# Fitting a nanobody to an iron-only hydrogenase system regulator

The surface this nanobody covers is mostly one helix, rich in polar and charged side chains, together with the neighbouring strands. It belongs to an iron-only hydrogenase system regulator from Bacteroidota (the sequence may be just one domain). All structures and binding effects described here are computed, not measured.

Target: MDQLVILGLMVKEKEKHAARLQRIFTKYGCSIKTRLGLNELDIPEAGEAGLIILELMGDIEECGRLENELHSIDGITVRKMTF

Starting nanobody: QVQLQESGGGLVQPGGSLRLSCAASGSIASAYLLGWYRQPPGKQREWVATISSSGSPKYADSVKGRFAISRDNAKNTVYLQMNDLKPEDTAVYYCNANLEDDNSWGQGTQVTVSS

Structure prediction before any mutation:
């Protein structure tokens, strides 16, 4: 992977999604160089929301599958930055 | 924004075959990953197959050897050939296009394999 890829995940109702997110992060563990979690967001529409930042690495196709699995979850907003 | 429309789903007997199509409203040539996912009744959506911009396919273990993904950039279409279908393949099948600045899903097509 030639580029720095960052995913931002805004997770509504964090406790509801915790087990599924952990399974996905474990499944794609080789694609995640860094994970940073913020437990509280001051976003009026988000409720009990959290922010997760992922720095990706490795095979771009596997990174895309990780992104797609996260996109498939109701209550999670996924944004990507590429440097 | 690319819009995706799946077709080709239906009712089929075990051992049968279906070919799913996913028509895109715009160019998929820039997509670095195209794929098929499925949601079985009462379960979460799961990965089935992906195909890279270079045309390299990858498959979930449960479908390897039975399913084949392909892409036709000239027709802006992604295909999933499903052979030797089993009752556990029953699901709504979704197409996905992952472009550099967009991630799009179709509305899904139902595949039912009756035992």
């Amino acid at each position: 992977m030639d580029q720095l890829v960052i995913l931002g995940l805004m997770v509504k109702e964090k406790e509801k999604h915790a087990a599924r997110l952990q399974r996905i992060f474990t499944k794609y563990g080789c694609s995640i160089k860094t994970r940073l979690g913020l437990n509280e967001l001051d976003i009026p529409e988000a409720g009990e929301a959290g922010l997760i930042i992922l720095e990706l690495m490795g095979d771009i196709e596997e990174c895309g599958r990780l992104e797609n699995e996260l996109h498939s979850i109701d209550g999670i907003t996924v944004r990507k930055m590429t440097f | 924004q690319v819009q995706l429309q799946e077709s080709g789903g239906g009712l089929v007997q075990p051992g049968g075959s279906l070919r799913l199509s996913c028509a895109a409203s715009g160019s998929i040539a820039s997509a670095y990953l195209l794929g098929w996912y499925r949601q079985p009744p009462g379960k979460q959506r799961e990965w089935v197959a992906t195909i890279s911009s270079s045309g390299s396919p990858k498959y979930a273990d449960s479908v390897k050897g039975r399913f084949a993904i392909s892409r036709d950039n000239a027709k802006n279409t992604v295909y999933l050939q499903m052979n030797d279908l089993k009752p556990e393949d029953t699901a709504v099948y979704y197409c996905n296009a992952n472009l550099e600045d967009d991630n799009s899903w179709g509305q899904g097509t139902q595949v039912t394999v009756s035992s």

Numbering runs sequentially along each chain rather than following an antibody scheme. Each variant is built on the current lead and compared with it. The first lead is the starting nanobody, which has no reliably modelled position on the target.

## 1. L33I and N96D

After L33I in CDR1 and N96D in CDR3, the binder is predicted to bind more loosely. One mutation moves a hydrophobic branch nearer the backbone, and the other turns a neutral amide into an acid. Neither design docks reliably, so contacts cannot explain the drop. Both mutations are discarded.

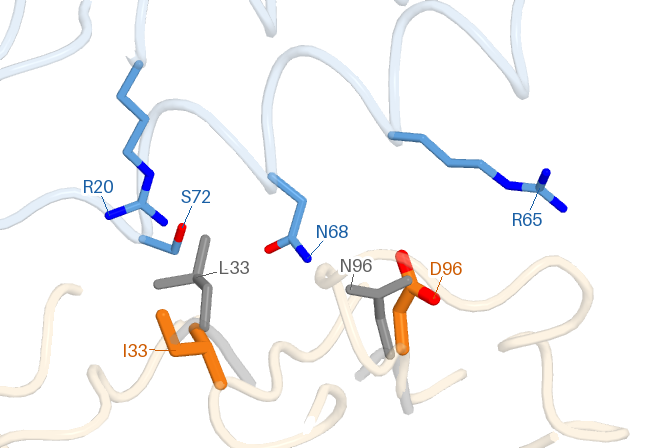
L33I and N96D near target R20, R65, N68 and S72, with the old binder overlaid on the new pose (old side chains gray, new ones orange, target residues blue). Here and below, any dashes link polar atoms that lie close in one sampled model; the description keeps to bonds found in a majority of the models.

## 2. L33I, K58R and L99Y

Should L33I, K58R (CDR2) and L99Y (CDR3) be adopted, the target is expected to be held more weakly. Position 58 stays positive and 99 becomes aromatic, but again there is no dependable pose to interpret. L33I is common to both variants so far, though never tested alone. The starting design remains the lead.

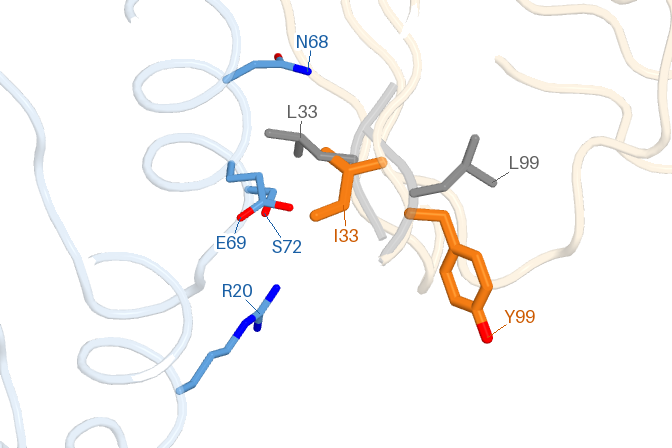
L33I and L99Y near target R20, N68, E69 and S72, with the old binder overlaid on the new pose.

## 3. Y32I and T50Y

The variant with Y32I in CDR1 and T50Y in CDR2 is predicted to bind more strongly than the current lead. A defined pose appears at the target helix. Binder I32 rests against target I60 and E61, while binder Y50 lies along target R65 and hydrogen-bonds to it.

Both pairings make chemical sense, since long charged side chains have nonpolar stems that an aliphatic group or a ring can cover. The credit cannot be divided, and both mutations are carried forward.

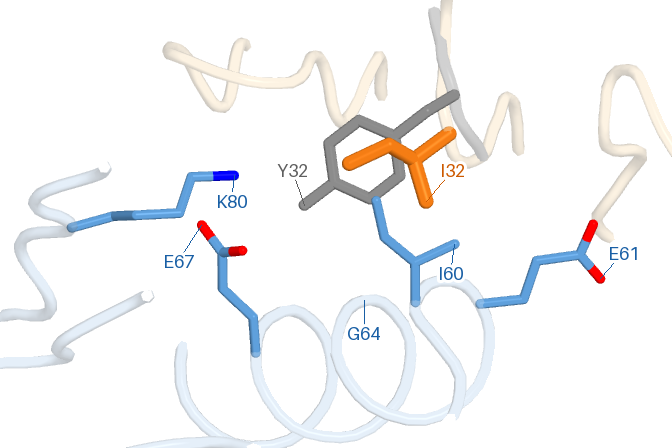
Y32I with target I60, E61, G64, E67 and K80.

## 4. I32V, L33R and D102N

With I32V, L33R and D102N, the binder's modelled hold loosens sharply. In the lead, binder I32 covers target I60 and E61, L33 sits against target G64 and R65, and D102 only grazes target K80. The variant has no reliable pose. Valine shortens one hydrophobic contact, and arginine would put a positive charge beside R65, so either could be responsible. The lead stays.

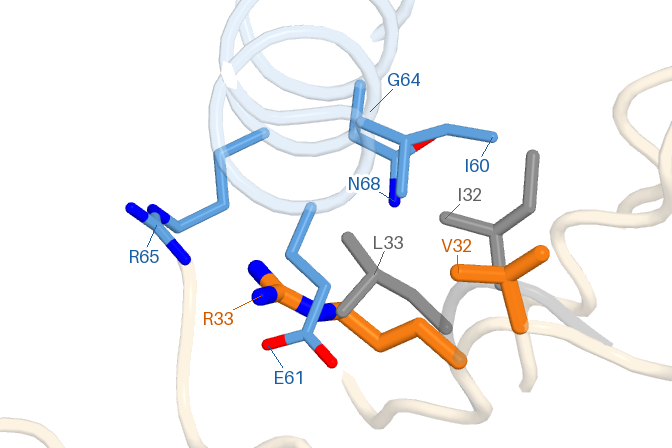
L33R and I32V near target I60, E61, G64, R65 and N68, with the variant overlaid on the earlier pose.

## 5. I32V, N98S and E100N

After I32V, N98S and E100N, the binder is expected to bind far more loosely. The lead's N98 hydrogen-bonds to target E67, N68, K80 and the backbone of G64. Its E100 bonds to target Q3 and, through the backbone, to K80 and T82. All three replacements are shorter, and the pose becomes uncertain. Serine plausibly cannot span the N98 network, although the other mutations may contribute. None is kept.

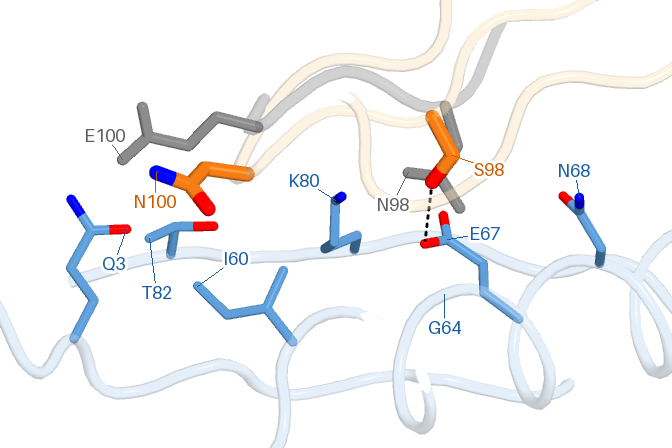
E100N and N98S with target Q3, I60, G64, E67, N68, K80 and T82.

## 6. S54K, N96T and N103K

Should S54K, N96T and N103K be adopted, the target is predicted to be held much more weakly. Each replaces a hydrogen-bonding residue: binder S54 pairs with target E61, N96 with N68, and N103 with E67 and N68. Lysines near glutamates look attractive on paper, but the variant no longer docks convincingly. Short polar groups may fit here better than long charged ones. The lead is unchanged.

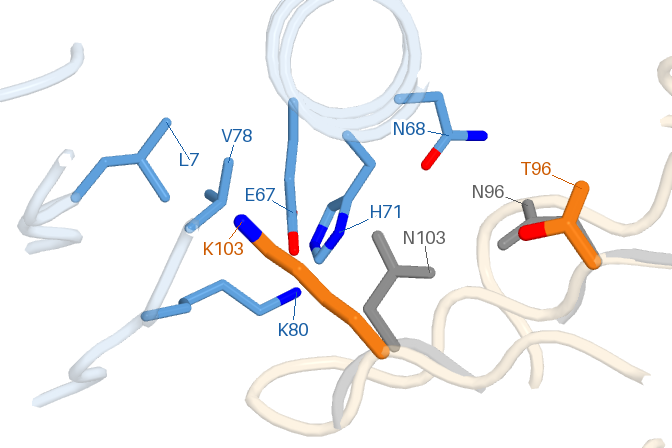
N103K and N96T near target E67, N68, H71 and K80, with the variant overlaid on the earlier pose.

## 7. N96H, D101H and D102Y

This CDR3 variant, carrying N96H, D101H and D102Y, is computed to bind less strongly than the current lead. Binder H101 gains a hydrogen bond to target T82, while Y102 only brushes K80, as the aspartate did. H96 gives up the asparagine's bond to target N68, and the framework loses Q44's bond to target R20 and R45's contact with target S72. These losses apparently outweigh the gain, and the variant is dropped.

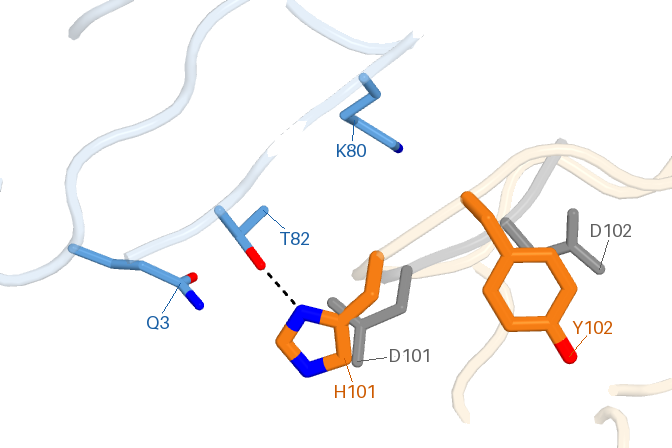
D101H and D102Y with target Q3, K80 and T82.

## 8. S53G, P57L and K58E

With S53G, P57L and K58E in CDR2, the predicted hold on the target tightens. None of the old residues makes a lasting contact. Now binder E58 forms a salt bridge with target R65, G53 just reaches target E61, and L57 stays clear of the target. Binder Y50 loses its hydrogen bond to R65, and Y37 trades its bond to target N68 for one to E69.

The charge reversal is the most natural explanation, though the other two mutations could reshape the loop. All three enter the lead.

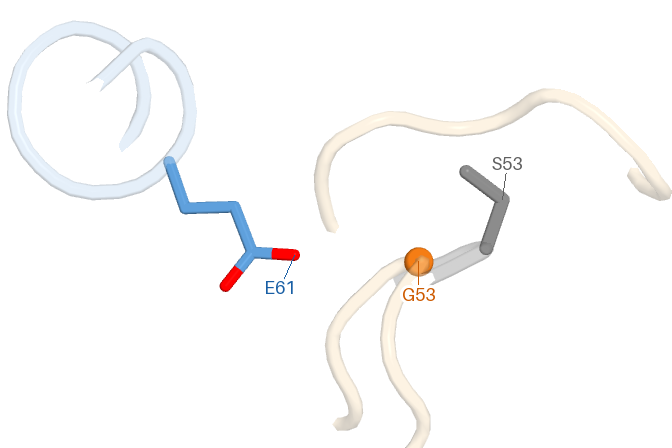
S53G beside target E61.

## 9. L33R and Y50T

After L33R and Y50T, the binder is predicted to bind much more loosely. The lead's L33 lies against target G64 and R65, and its Y50 contacts R65 and hydrogen-bonds to N68. The variant has no dependable pose. As in variant 4, arginine replaces a leucine that sits next to a positive target residue, but the missing tyrosine could matter too. Neither mutation is kept.

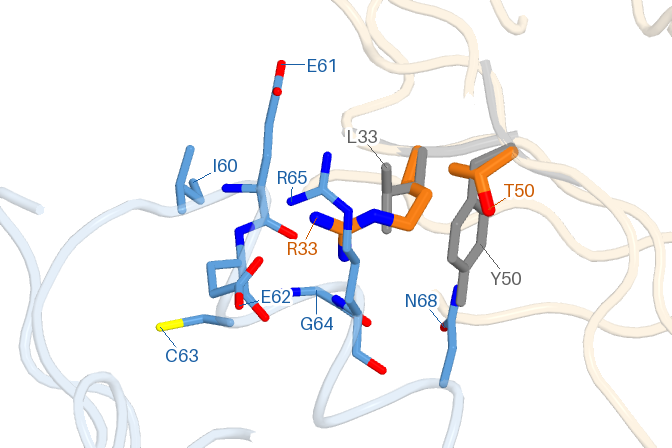
L33R and Y50T near target E61, G64, R65 and N68, with the variant overlaid on the earlier pose.

## 10. E100I and D102G

Should E100I and D102G be adopted, the target is expected to be held about equally tightly. Binder position 100 swaps a hydrogen bond to target Q3 for packing against Q3 and I60, keeps its backbone bond to K80 and adds one to T82. G102 comes only lightly into contact with K80. Binder N98 and L99 gain bonds to K80, while Y37 and R45 lose theirs to target E69 and R20. The exchange looks even, and the lead stays.

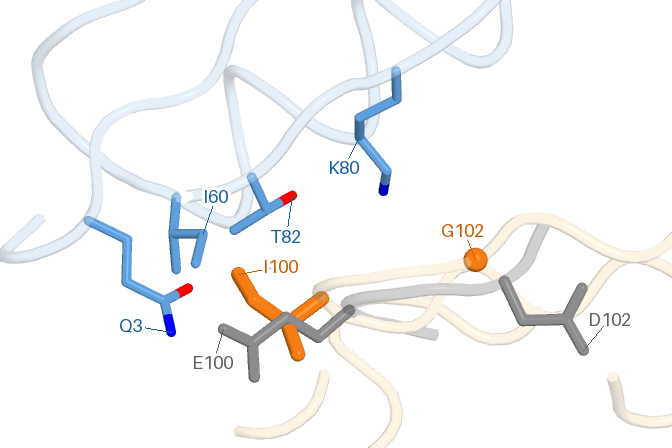
E100I and D102G with target Q3, I60, K80 and T82.

## 11. S52A, E100I and D102G

The variant combining S52A with E100I and D102G is predicted to bind about as strongly as the current lead. Binder A52 still rests on target E61 but lacks the serine's hydrogen bond. I100 again meets target I60 and bonds to K80 through its backbone. Only S52A separates this from variant 10, which suggests the hydroxyl is dispensable. The lead is retained.

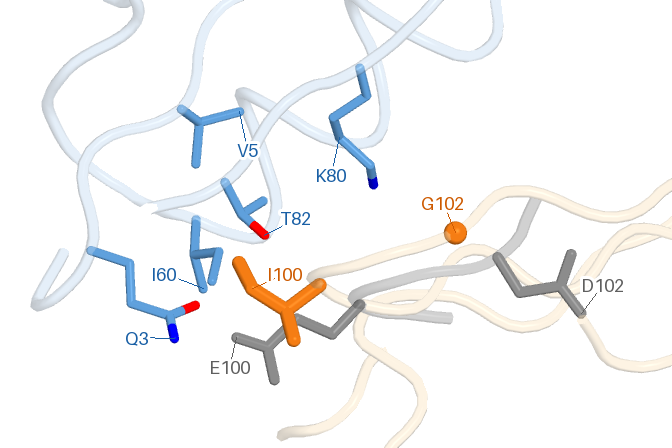
E100I and D102G with target Q3, V5, I60, K80 and T82.

## 12. G53L and N98R

With G53L and N98R, the computed hold loosens greatly. The lead's G53 skims target E61, and its N98 bonds to target E67, N68 and the G64 backbone. Both replacements are much larger, and no reliable pose remains. Arginine may be too long for the space asparagine fills, or leucine may strain the CDR2 turn. Both are rejected.

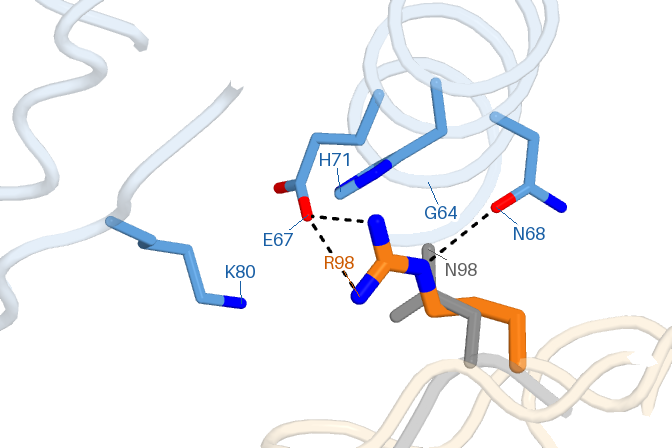
N98R with target G64, E67, N68, H71 and K80.

## 13. S52A, L99F and E100I

After S52A, L99F and E100I, the binder is predicted to bind tighter. Binder A52 stays against target E61 without a hydrogen bond, and I100 exchanges the Q3 bond for contact with target I60. Where L99 only grazed target K80, F99 bonds to it through the backbone, and N98 gains a K80 bond too.

Relative to variant 11, this one adds F99 and retains D102. Phenylalanine may help set the loop's shape, but the same K80 bonds appear in variant 11, so contacts do not fully explain the gain. This becomes the lead.

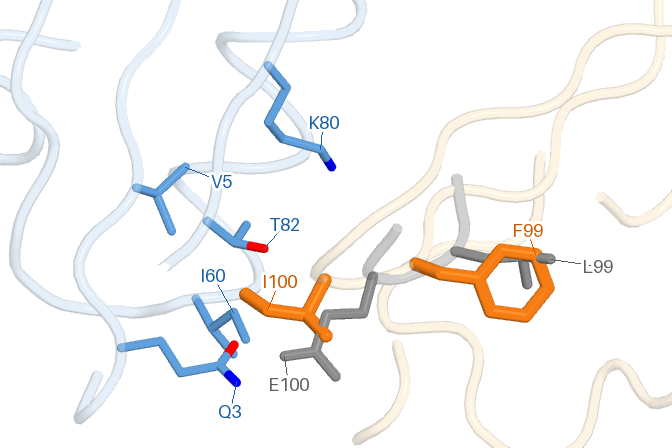
E100I and L99F with target Q3, V5, I60, K80 and T82.

## 14. N98S and N103Y

Should N98S and N103Y be adopted, the target is predicted to be held far more weakly. Binder S98 keeps the bond to target N68 but loses those to G64, E67 and K80. Y103 lies across target E67, N68 and H71 without the asparagine's hydrogen bonds, and binder N96 also loses its bond to N68. Packing seems a poor substitute for this polar network. The lead stands.

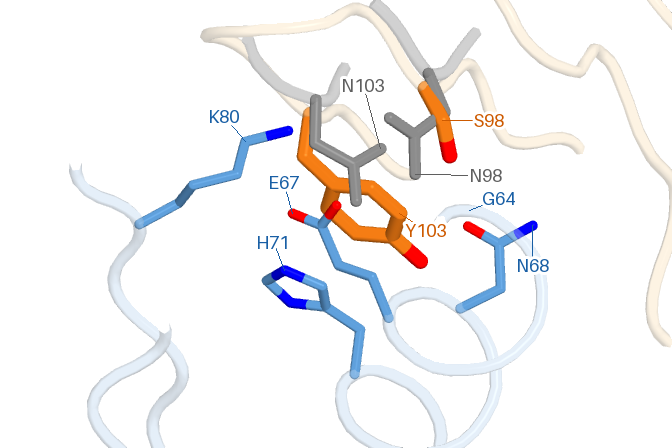
N103Y and N98S with target G64, E67, N68, H71 and K80.

## 15. Y50L, N98S and N103T

The Y50L, N98S and N103T variant is expected to bind much less strongly than the current lead. Binder L50 hardly reaches target R65 and lacks the tyrosine's bond to N68. S98 again bonds only to target N68, and T103 only to E67. Every variant that replaces N98 fares much worse in the predictions, although that mutation never comes alone. Nothing is carried forward.

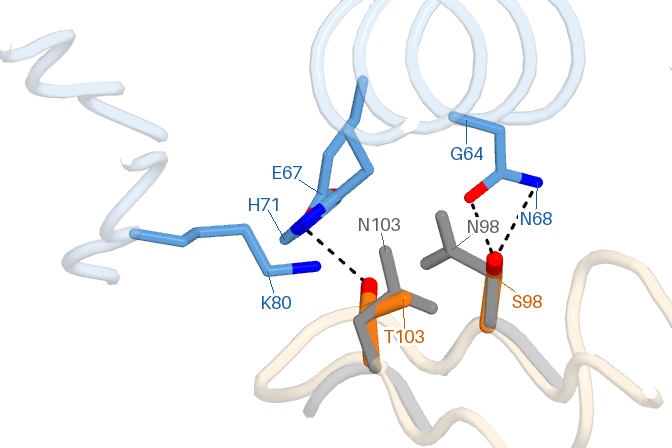
N103T and N98S with target G64, E67, N68, H71 and K80.

## 16. A52S and S54D

With A52S and S54D, the modelled hold loosens. Binder S52 now hydrogen-bonds to target R65, where alanine rested on E61. D54 keeps the backbone bond to target E61, but replaces the serine's side-chain bond with a nearby negative charge. Since serine and alanine at 52 looked interchangeable earlier, repulsion from E61 is the likelier cause. The lead stays.

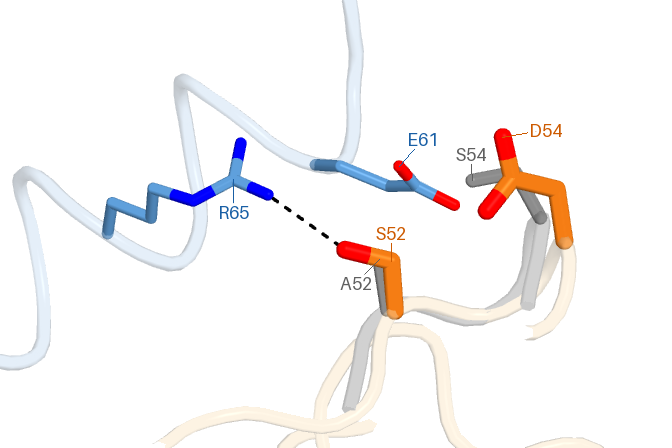
A52S and S54D with target E61 and R65.

## 17. Y50T and D102G

After Y50T and D102G, the binder is expected to bind tighter. Binder T50 gives up the tyrosine's contacts with target R65 and N68. G102 makes a backbone bond to target K80, which D102 only brushed, and I100 adds one to T82, while N98 loses its bond to G64. Glycine may let CDR3 settle against the strand, though it brought no net gain in variants 10 and 11.

Both mutations are kept. Y50 appears unnecessary in this background, which points toward L33R as the problem in variant 9.

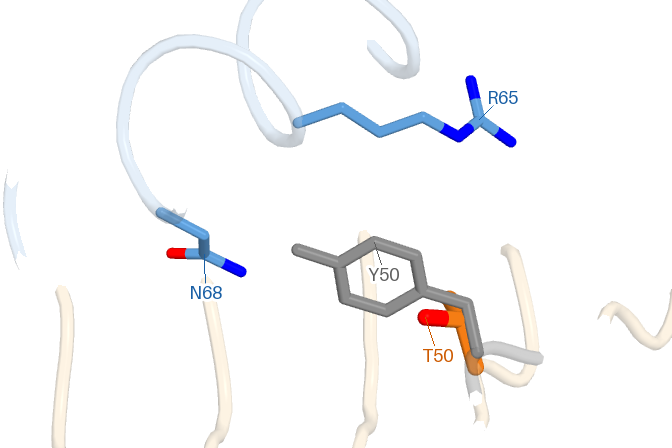
Y50T with target R65 and N68.

## What this target wants from a binder

Variant 17 is the best design overall, with a confidently modelled interface and far better predicted binding than the start. It carries Y32I, S52A, S53G, P57L, K58E, L99F, E100I and D102G.

Final nanobody: QVQLQESGGGLVQPGGSLRLSCAASGSIASAILLGWYRQPPGKQREWVATIAGSGSLEYADSVKGRFAISRDNAKNTVYLQMNDLKPEDTAVYYCNANFIDGNSWGQGTQVTVSS

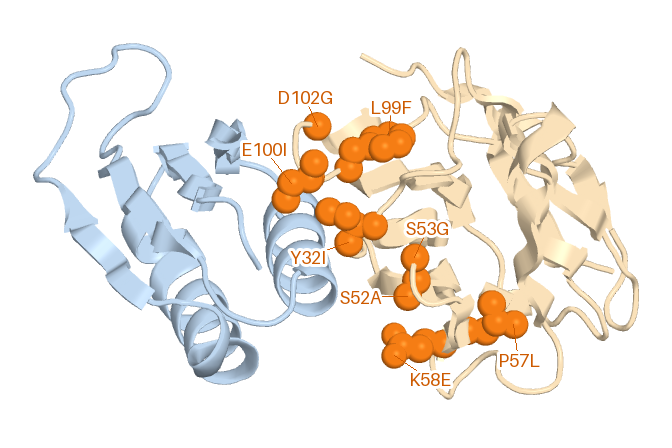
The final complex, with the target pale blue, the binder pale orange and side chains that differ from the start as orange spheres.

At the start of the target helix, the predictions favor aliphatic side chains: binder I32 on target I60 and E61, and L33 on G64 and R65. In CDR2, they favor a small residue at 52, serine at 54 to bond with target E61, and glutamate at 58 opposite target R65.

Further along, they favor asparagines at binder 96, 98 and 103, which together hydrogen-bond to target E67, N68, H71 and K80. Binder F99, I100 and G102 engage target K80 through their backbones, with I100 also reaching Q3, I60 and T82. The framework completes the interface, with Y37 and W105 at target N68, Q44 at R20, and R45 at S72.

Because the mutations come in groups, the warnings are inferences. The predictions argue against a positive charge at binder 33, an acid at 54, shortening I32, and replacing any of the three CDR3 asparagines, especially N98.